# Minibinder design against a DUF3126 family protein

The target was a DUF3126 family protein from Hyphomicrobiales.

Target sequence: MQQARQINRLRRRVLKPEEIRKLEAYLKRTFNQSMVVKARPKKDESAEVYLGDEFLGVVFRDEEDGELSYNFSMAILDIDL

Starting minibinder: MKKRKREYINSAMTSKQLEAFVKAVYKSKETEEASFDPVGKKGKAWLLEVFLKDGRILNILIRVID

Structure prediction before any mutation:
């Protein structure tokens, strides 16, 4: 019973191809036309975000409490400033 | 005010620090389940998802800084 509920919760977090396309379009118009969102093989709850060929971070689908949002996380190191 | 269950954490580690951190996560009594997957270019970054027994979920993006 608990295993089935956990599996359903994980499946609700799936980033659909349409969502990836929309996220890429949003990042392109918000930041830079070279922004790319790539699906992760076999890990469909998140996607990788790039600027051209440069990996920036990961975007997650978040529907906690029934409100849909997307969280883009990018690690910016002191050495990069 | 909604209570957030999922936490998004960014970190940077050497390979040795990452190895030690991964071991600590798996040994912790607070860890119910965890997964570790590469992201981006091979060996440069990792995504760690940790399901804690208290119900929190940690999404940890780690850049390797060797």
């Amino acid at each position: 019973m608990q295993q089935a509920r956990q599996i359903n919760r994980l499946r609700r977090r799936v980033l659909k191809p349409e969502e990836i396309r929309k996220l890429e379009a949003y990042l392109k118009r918000t930041f830079n036309q070279s922004m790319v969102v790539k699906a992760r093989p076999k890990k469909d709850e998140s996607a990788e975000v790039y600027l051209g060929d440069e990996f920036l971070g990961v975007v997650f689908r978040d529907e906690e409490d029934g409100e849909l949002s997307y969280n883009f996380s990018m690690a910016i190191l002191d050495i990069d400033l | 005010m909604k209570k957030r269950k999922r936490e998004y954490i960014n970190s940077a580690m050497t390979s040795k620090q990452l190895e030690a951190f991964v071991k600590a996560v798996y040994k912790s009594k607070e860890t119910e389940e965890a997964s570790f997957d590469p992201v981006g270019k091979k060996g440069k970054a990792w995504l760690l998802e940790v399901f804690l027994k208290d119900g929190r979920i940690l999404n940890i993006l780690i850049r390797v800084i060797d």

All structures and binding outcomes below were predicted by computation, and none was measured.

## Step 1: K2E and R63L

With K2E and R63L, the binder performed about like the starting design in silico, and the baseline stayed unchanged. Loop position 2 had no stable contact with either side chain. On strand 4, leucine kept arginine's packing against target A75 and L77 but gave up its salt bridge to target D80. Binder A12 also lost contact with target L77. These losses appeared tolerable in this pairing.

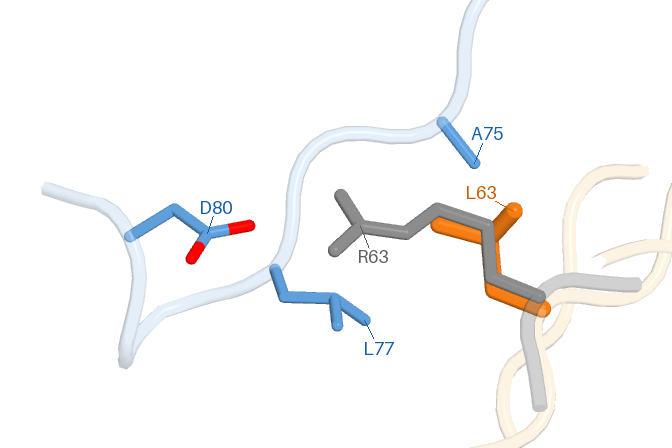
R63L beside target A75, L77 and D80, with the old side chain in gray, the new one in orange and target residues in blue. Throughout, dashed lines are the polar contacts of just the one model drawn; some don't hold up in repeat predictions, and the text doesn't count them.

## Step 2: K3N and D37Y

The K3N and D37Y pair underperformed in silico and was dropped. Binder K3 had only grazed target E64 and D65, while D37 on strand 2 had packed against target K43 and formed a salt bridge with it. The mutant could not be placed reliably on the target, so there were no new contacts to explain the decline.

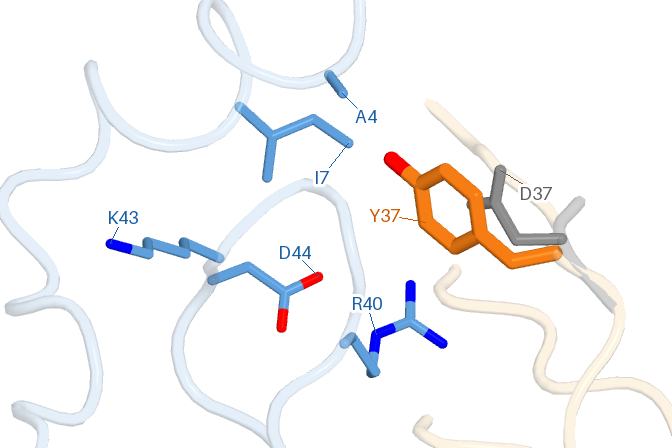
D37Y with nearby target residues, including R40, K43 and D44.

## Step 3: R6Q and A45T

R6Q with A45T was expected to give a far stronger binder, which became the baseline. On strand 1, R6 had held a positive charge close to target R13. The neutral glutamine instead packed against R13 and hydrogen-bonded both to it and to the backbone of target R61. On strand 3, threonine rested against target F55, which alanine had scarcely reached.

Binder E32, F51 and I57 gained contacts with target R9, L10 and R13, respectively, although binder D37 and R63 lost some packing. Relief of charge repulsion plausibly let the binder settle against this target helix, but the step did not separate the two mutations.

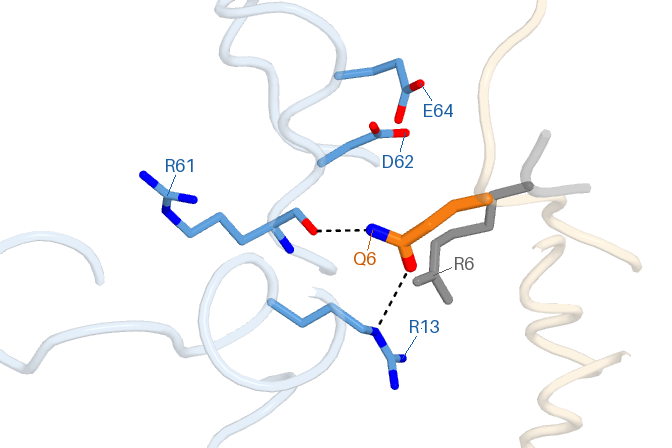
R6Q among target R13, R61, D62 and E64.

## Step 4: K3A and D37W

Combining K3A and D37W gave a weaker predicted binder, and neither was kept. Binder position 3 stayed at the fringe of the interface. Tryptophan at 37 traded the salt bridge to target K43 for packing on target K42 and K43. Elsewhere, binder R4 approached the like-charged target R9, and binder L61 left target S73. Together with step 2, this suggested that a bulky aromatic suited position 37 poorly, though both steps also changed K3.

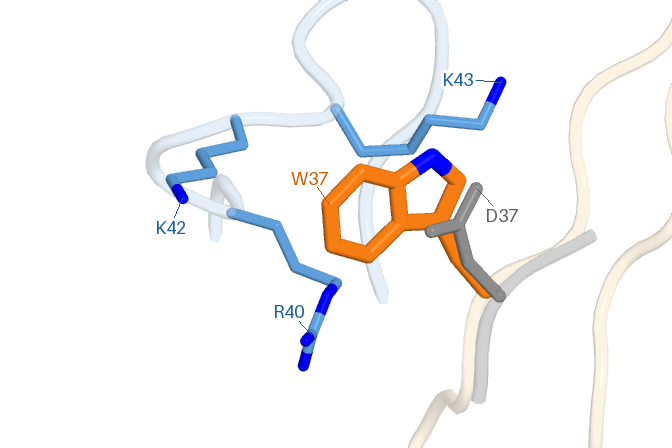
D37W next to target R40, K42 and K43.

## Step 5: F51Y

F51Y outperformed the baseline in silico and was carried forward. Phenylalanine on strand 3 had packed against target R9 and L10, whereas tyrosine packed against L10 alone. An added hydroxyl could suit this arginine-rich helix, but the contacts at this step did not account for the gain.

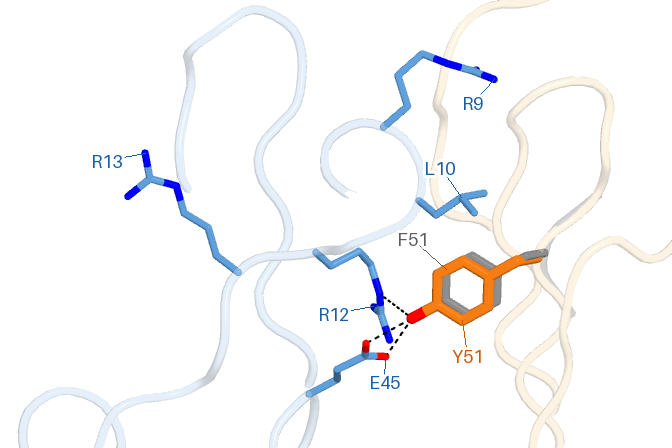
F51Y with target R9, L10, R12, R13 and E45.

## Step 6: R4L

R4L made little difference to predicted binding and was not adopted. The loop arginine had no lasting contact in the baseline, and leucine only brushed target E64, so little was lost or gained.

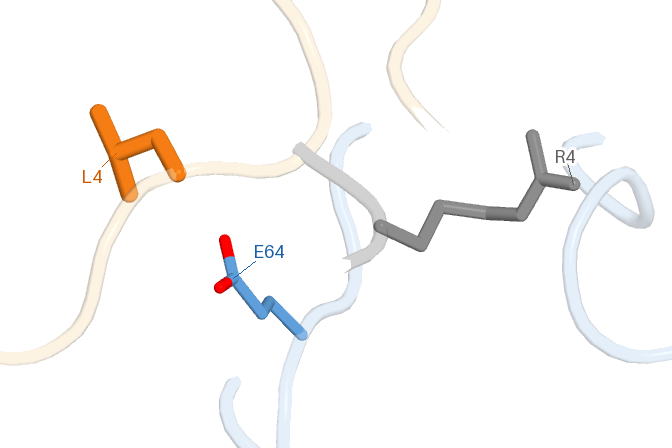
R4L near target E64, with the old binder overlaid on the new pose.

## Step 7: Y8H and V39Y

The design with Y8H and V39Y underperformed by a wide margin in silico and was discarded. Y8 on strand 1 had lain against target F60, D62 and N71, with a hydrogen bond to D62. Binder V39, in a loop, had packed against target F55 and V58. Neither replacement held a contact, and the binder took a different pose. A smaller, more polar ring at 8, extra bulk at 39, or both may have spoiled the fit against the target's strands.

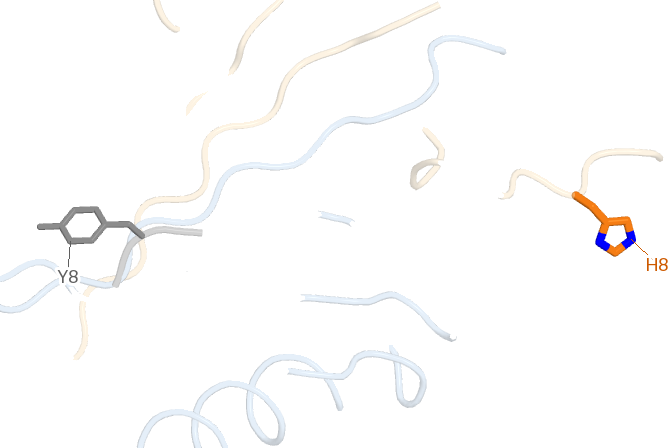
Y8H, with the old binder overlaid on the new pose and no target residue near enough to draw.

## Step 8: K5R

K5R left the prediction about level, so the baseline stood. The loop lysine had packed against target E64. Arginine kept the positive charge but made only glancing contact there, suggesting that this packing contributed little.

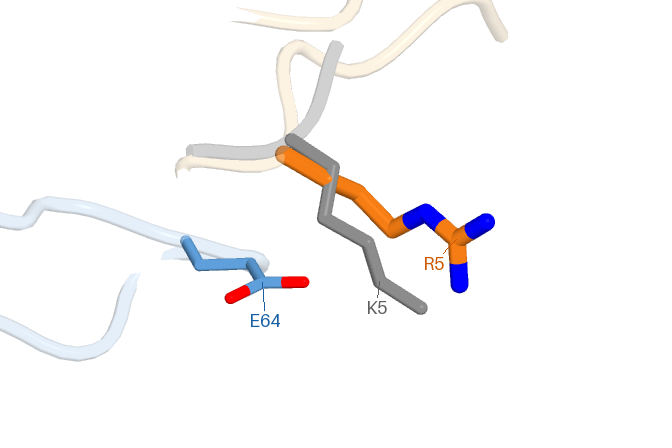
K5R beside target E64.

## Step 9: K42G and T45A

K42G and T45A together yielded a stronger expected binder, which replaced the baseline. Binder loop position 42 had no stable target contact before or after, and restoring alanine at 45 reduced contact with target F55. The gains lay elsewhere: binder N10 and R63 hydrogen-bonded to the backbones of target M74 and A75, respectively, and binder Y51 packed against target R9.

Glycine may have given the loop freedom to adjust, although its effect was not isolated. Because T45 proved dispensable here, R6Q looked the likelier source of the gain in step 3.

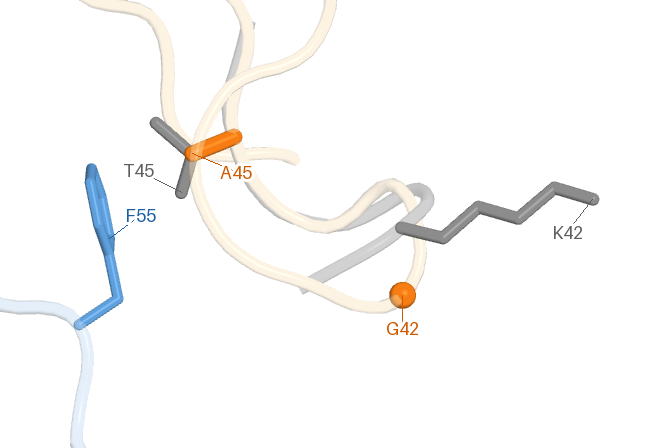
T45A and K42G, shown with target F55.

## Step 10: Y51I and I57N

Y51I plus I57N was predicted to weaken binding greatly, and the pair was set aside. In the baseline, Y51 had packed along target R9, L10 and R13 and hydrogen-bonded to R13, which binder I57 on strand 4 also touched. The mutant adopted another pose, where I51 had no stable partner and N57 engaged target residues E67 through Y70. Those new, largely polar contacts apparently did not make up for the lost hold on the helix.

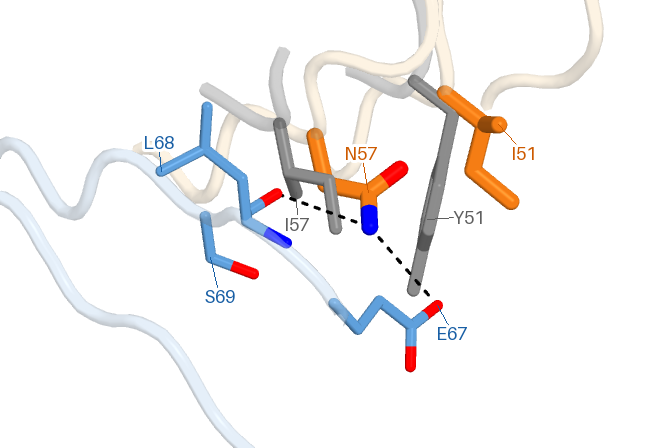
I57N and Y51I with target E67, L68 and S69, the old binder overlaid on the new pose.

## Step 11: D37K

On its own, D37K underperformed heavily in silico and was rejected. The salt bridge to target K43 disappeared, and lysine found no steady partner. Binder E32 also lost its salt bridge to target R9, and binder Y51 its packing on target R9 and R13. Placing a positive charge near target K43 probably caused repulsion that unsettled the wider interface.

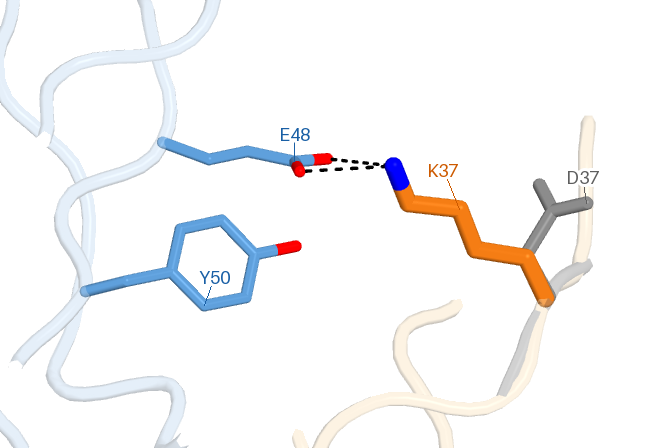
D37K with target E48 and Y50, the old binder overlaid on the new pose.

## Step 12: R63Y

R63Y was expected to make a weaker binder, so arginine stayed. Tyrosine preserved packing on target A75 and L77 and exchanged the salt bridge to target D80 for a hydrogen bond to the backbone of target L56. Binder N10 lost its bond to target M74, and binder A12 its packing on L77. Since step 1 had tolerated losing both the salt bridge and the A12 contact, the rigid ring and the disturbance at N10 were likelier causes.

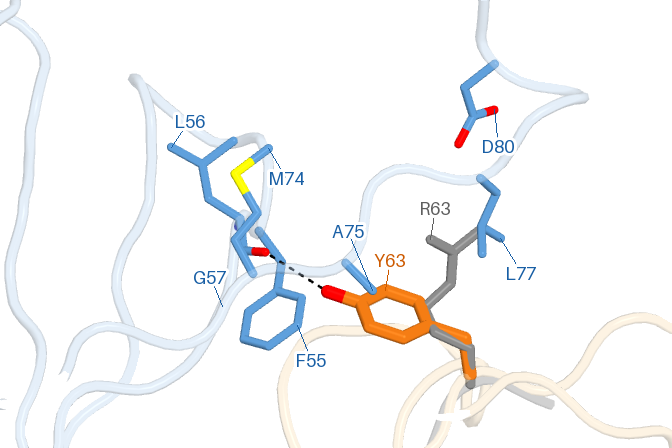
R63Y among target residues including L56, M74, A75, L77 and D80.

## Step 13: Y8S and Y51H

Introducing Y8S and Y51H produced a far weaker predicted binder, and the baseline was retained. The binder's Y8 had covered target F60, D62 and N71, and its Y51 had covered target R9, L10 and R13. Neither smaller residue kept a contact, and the pose changed. Both tyrosines may have served as anchors, but their contributions could not be told apart here.

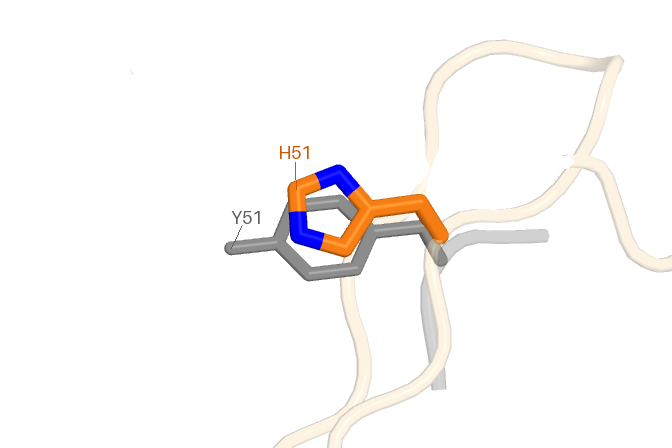
Y51H, with the old binder overlaid on the new pose and no target residue within drawing range.

## Step 14: K2P and R4L

The K2P and R4L variant roughly matched the baseline in silico and was not kept. Both original loop residues had packed against target E64. Proline now skimmed target R5 and leucine lay against target R9, while binder E49 gained a salt bridge to target R40. The binder's N-terminal loop seemed able to swap partners with little consequence.

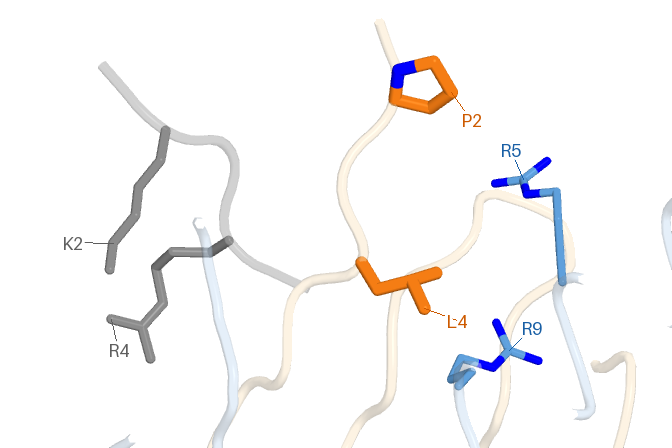
R4L and K2P with target R5 and R9, the old binder overlaid on the new pose.

## Step 15: E32T and D37S

E32T with D37S had no clear effect on expected binding, leaving the baseline in place. Strand 2 lost its salt bridges from E32 to target R9 and from D37 to target K43. However, binder S37 and the backbone of neighbouring P38 both hydrogen-bonded to target R40, which may have compensated. Position 37 therefore did not seem to require a negative charge.

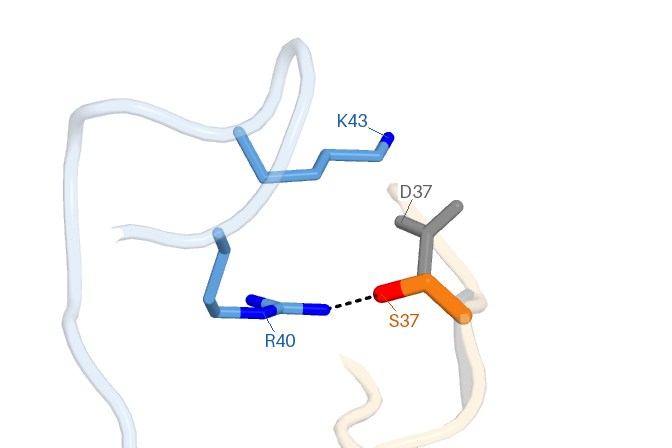
D37S beside target R40 and K43.

## Step 16: Y51K

Y51K underperformed sharply in silico and was not carried forward. Lysine kept none of tyrosine's contacts with target R9, L10 and R13, and the binder moved to a different pose. Loss of the ring and a new positive charge facing arginines probably both contributed.

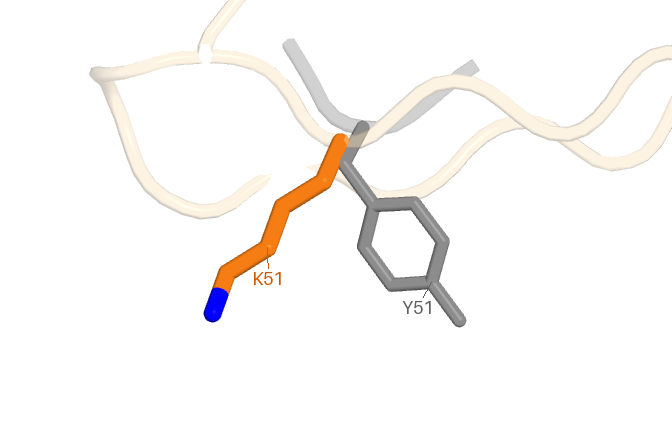
Y51K, with the old binder overlaid on the new pose and no target residue close enough to show.

## Final design and target preferences

The best design came from step 9 and differed from the start by R6Q, K42G and F51Y. It was expected to be a far stronger binder than the starting design, with a confidently predicted interface.

Final sequence: MKKRKQEYINSAMTSKQLEAFVKAVYKSKETEEASFDPVGKGGKAWLLEVYLKDGRILNILIRVID

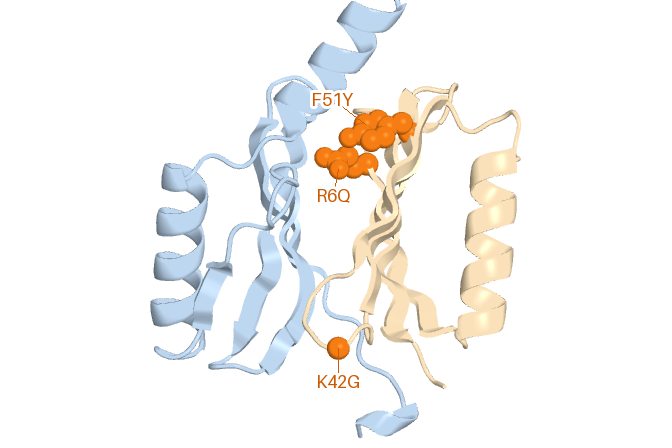
The whole final complex, with the target in pale blue, the binder in pale orange and side chains that differ from the start as orange spheres.

Against the target helix bearing R9, L10 and R13, the predictions favored a neutral hydrogen-bonding residue at binder position 6 and tyrosine at 51, supported by binder I57 and E49. Against the target strands bearing F55, V58 and F60, they favored keeping the binder's aromatic Y8 and compact, hydrophobic V39, although these two and I57 were only mutated alongside other positions.

Near target R40 and K43, binder position 37 did best with a small acidic or polar side chain. Against target A75 and L77, binder position 63 accepted arginine or, in a paired change, leucine. Binder positions 2, 4 and 5 were permissive. The predictions argued against positive charge at binder positions 37, 51 and probably 6, and against bulky aromatics at 63 and probably 37.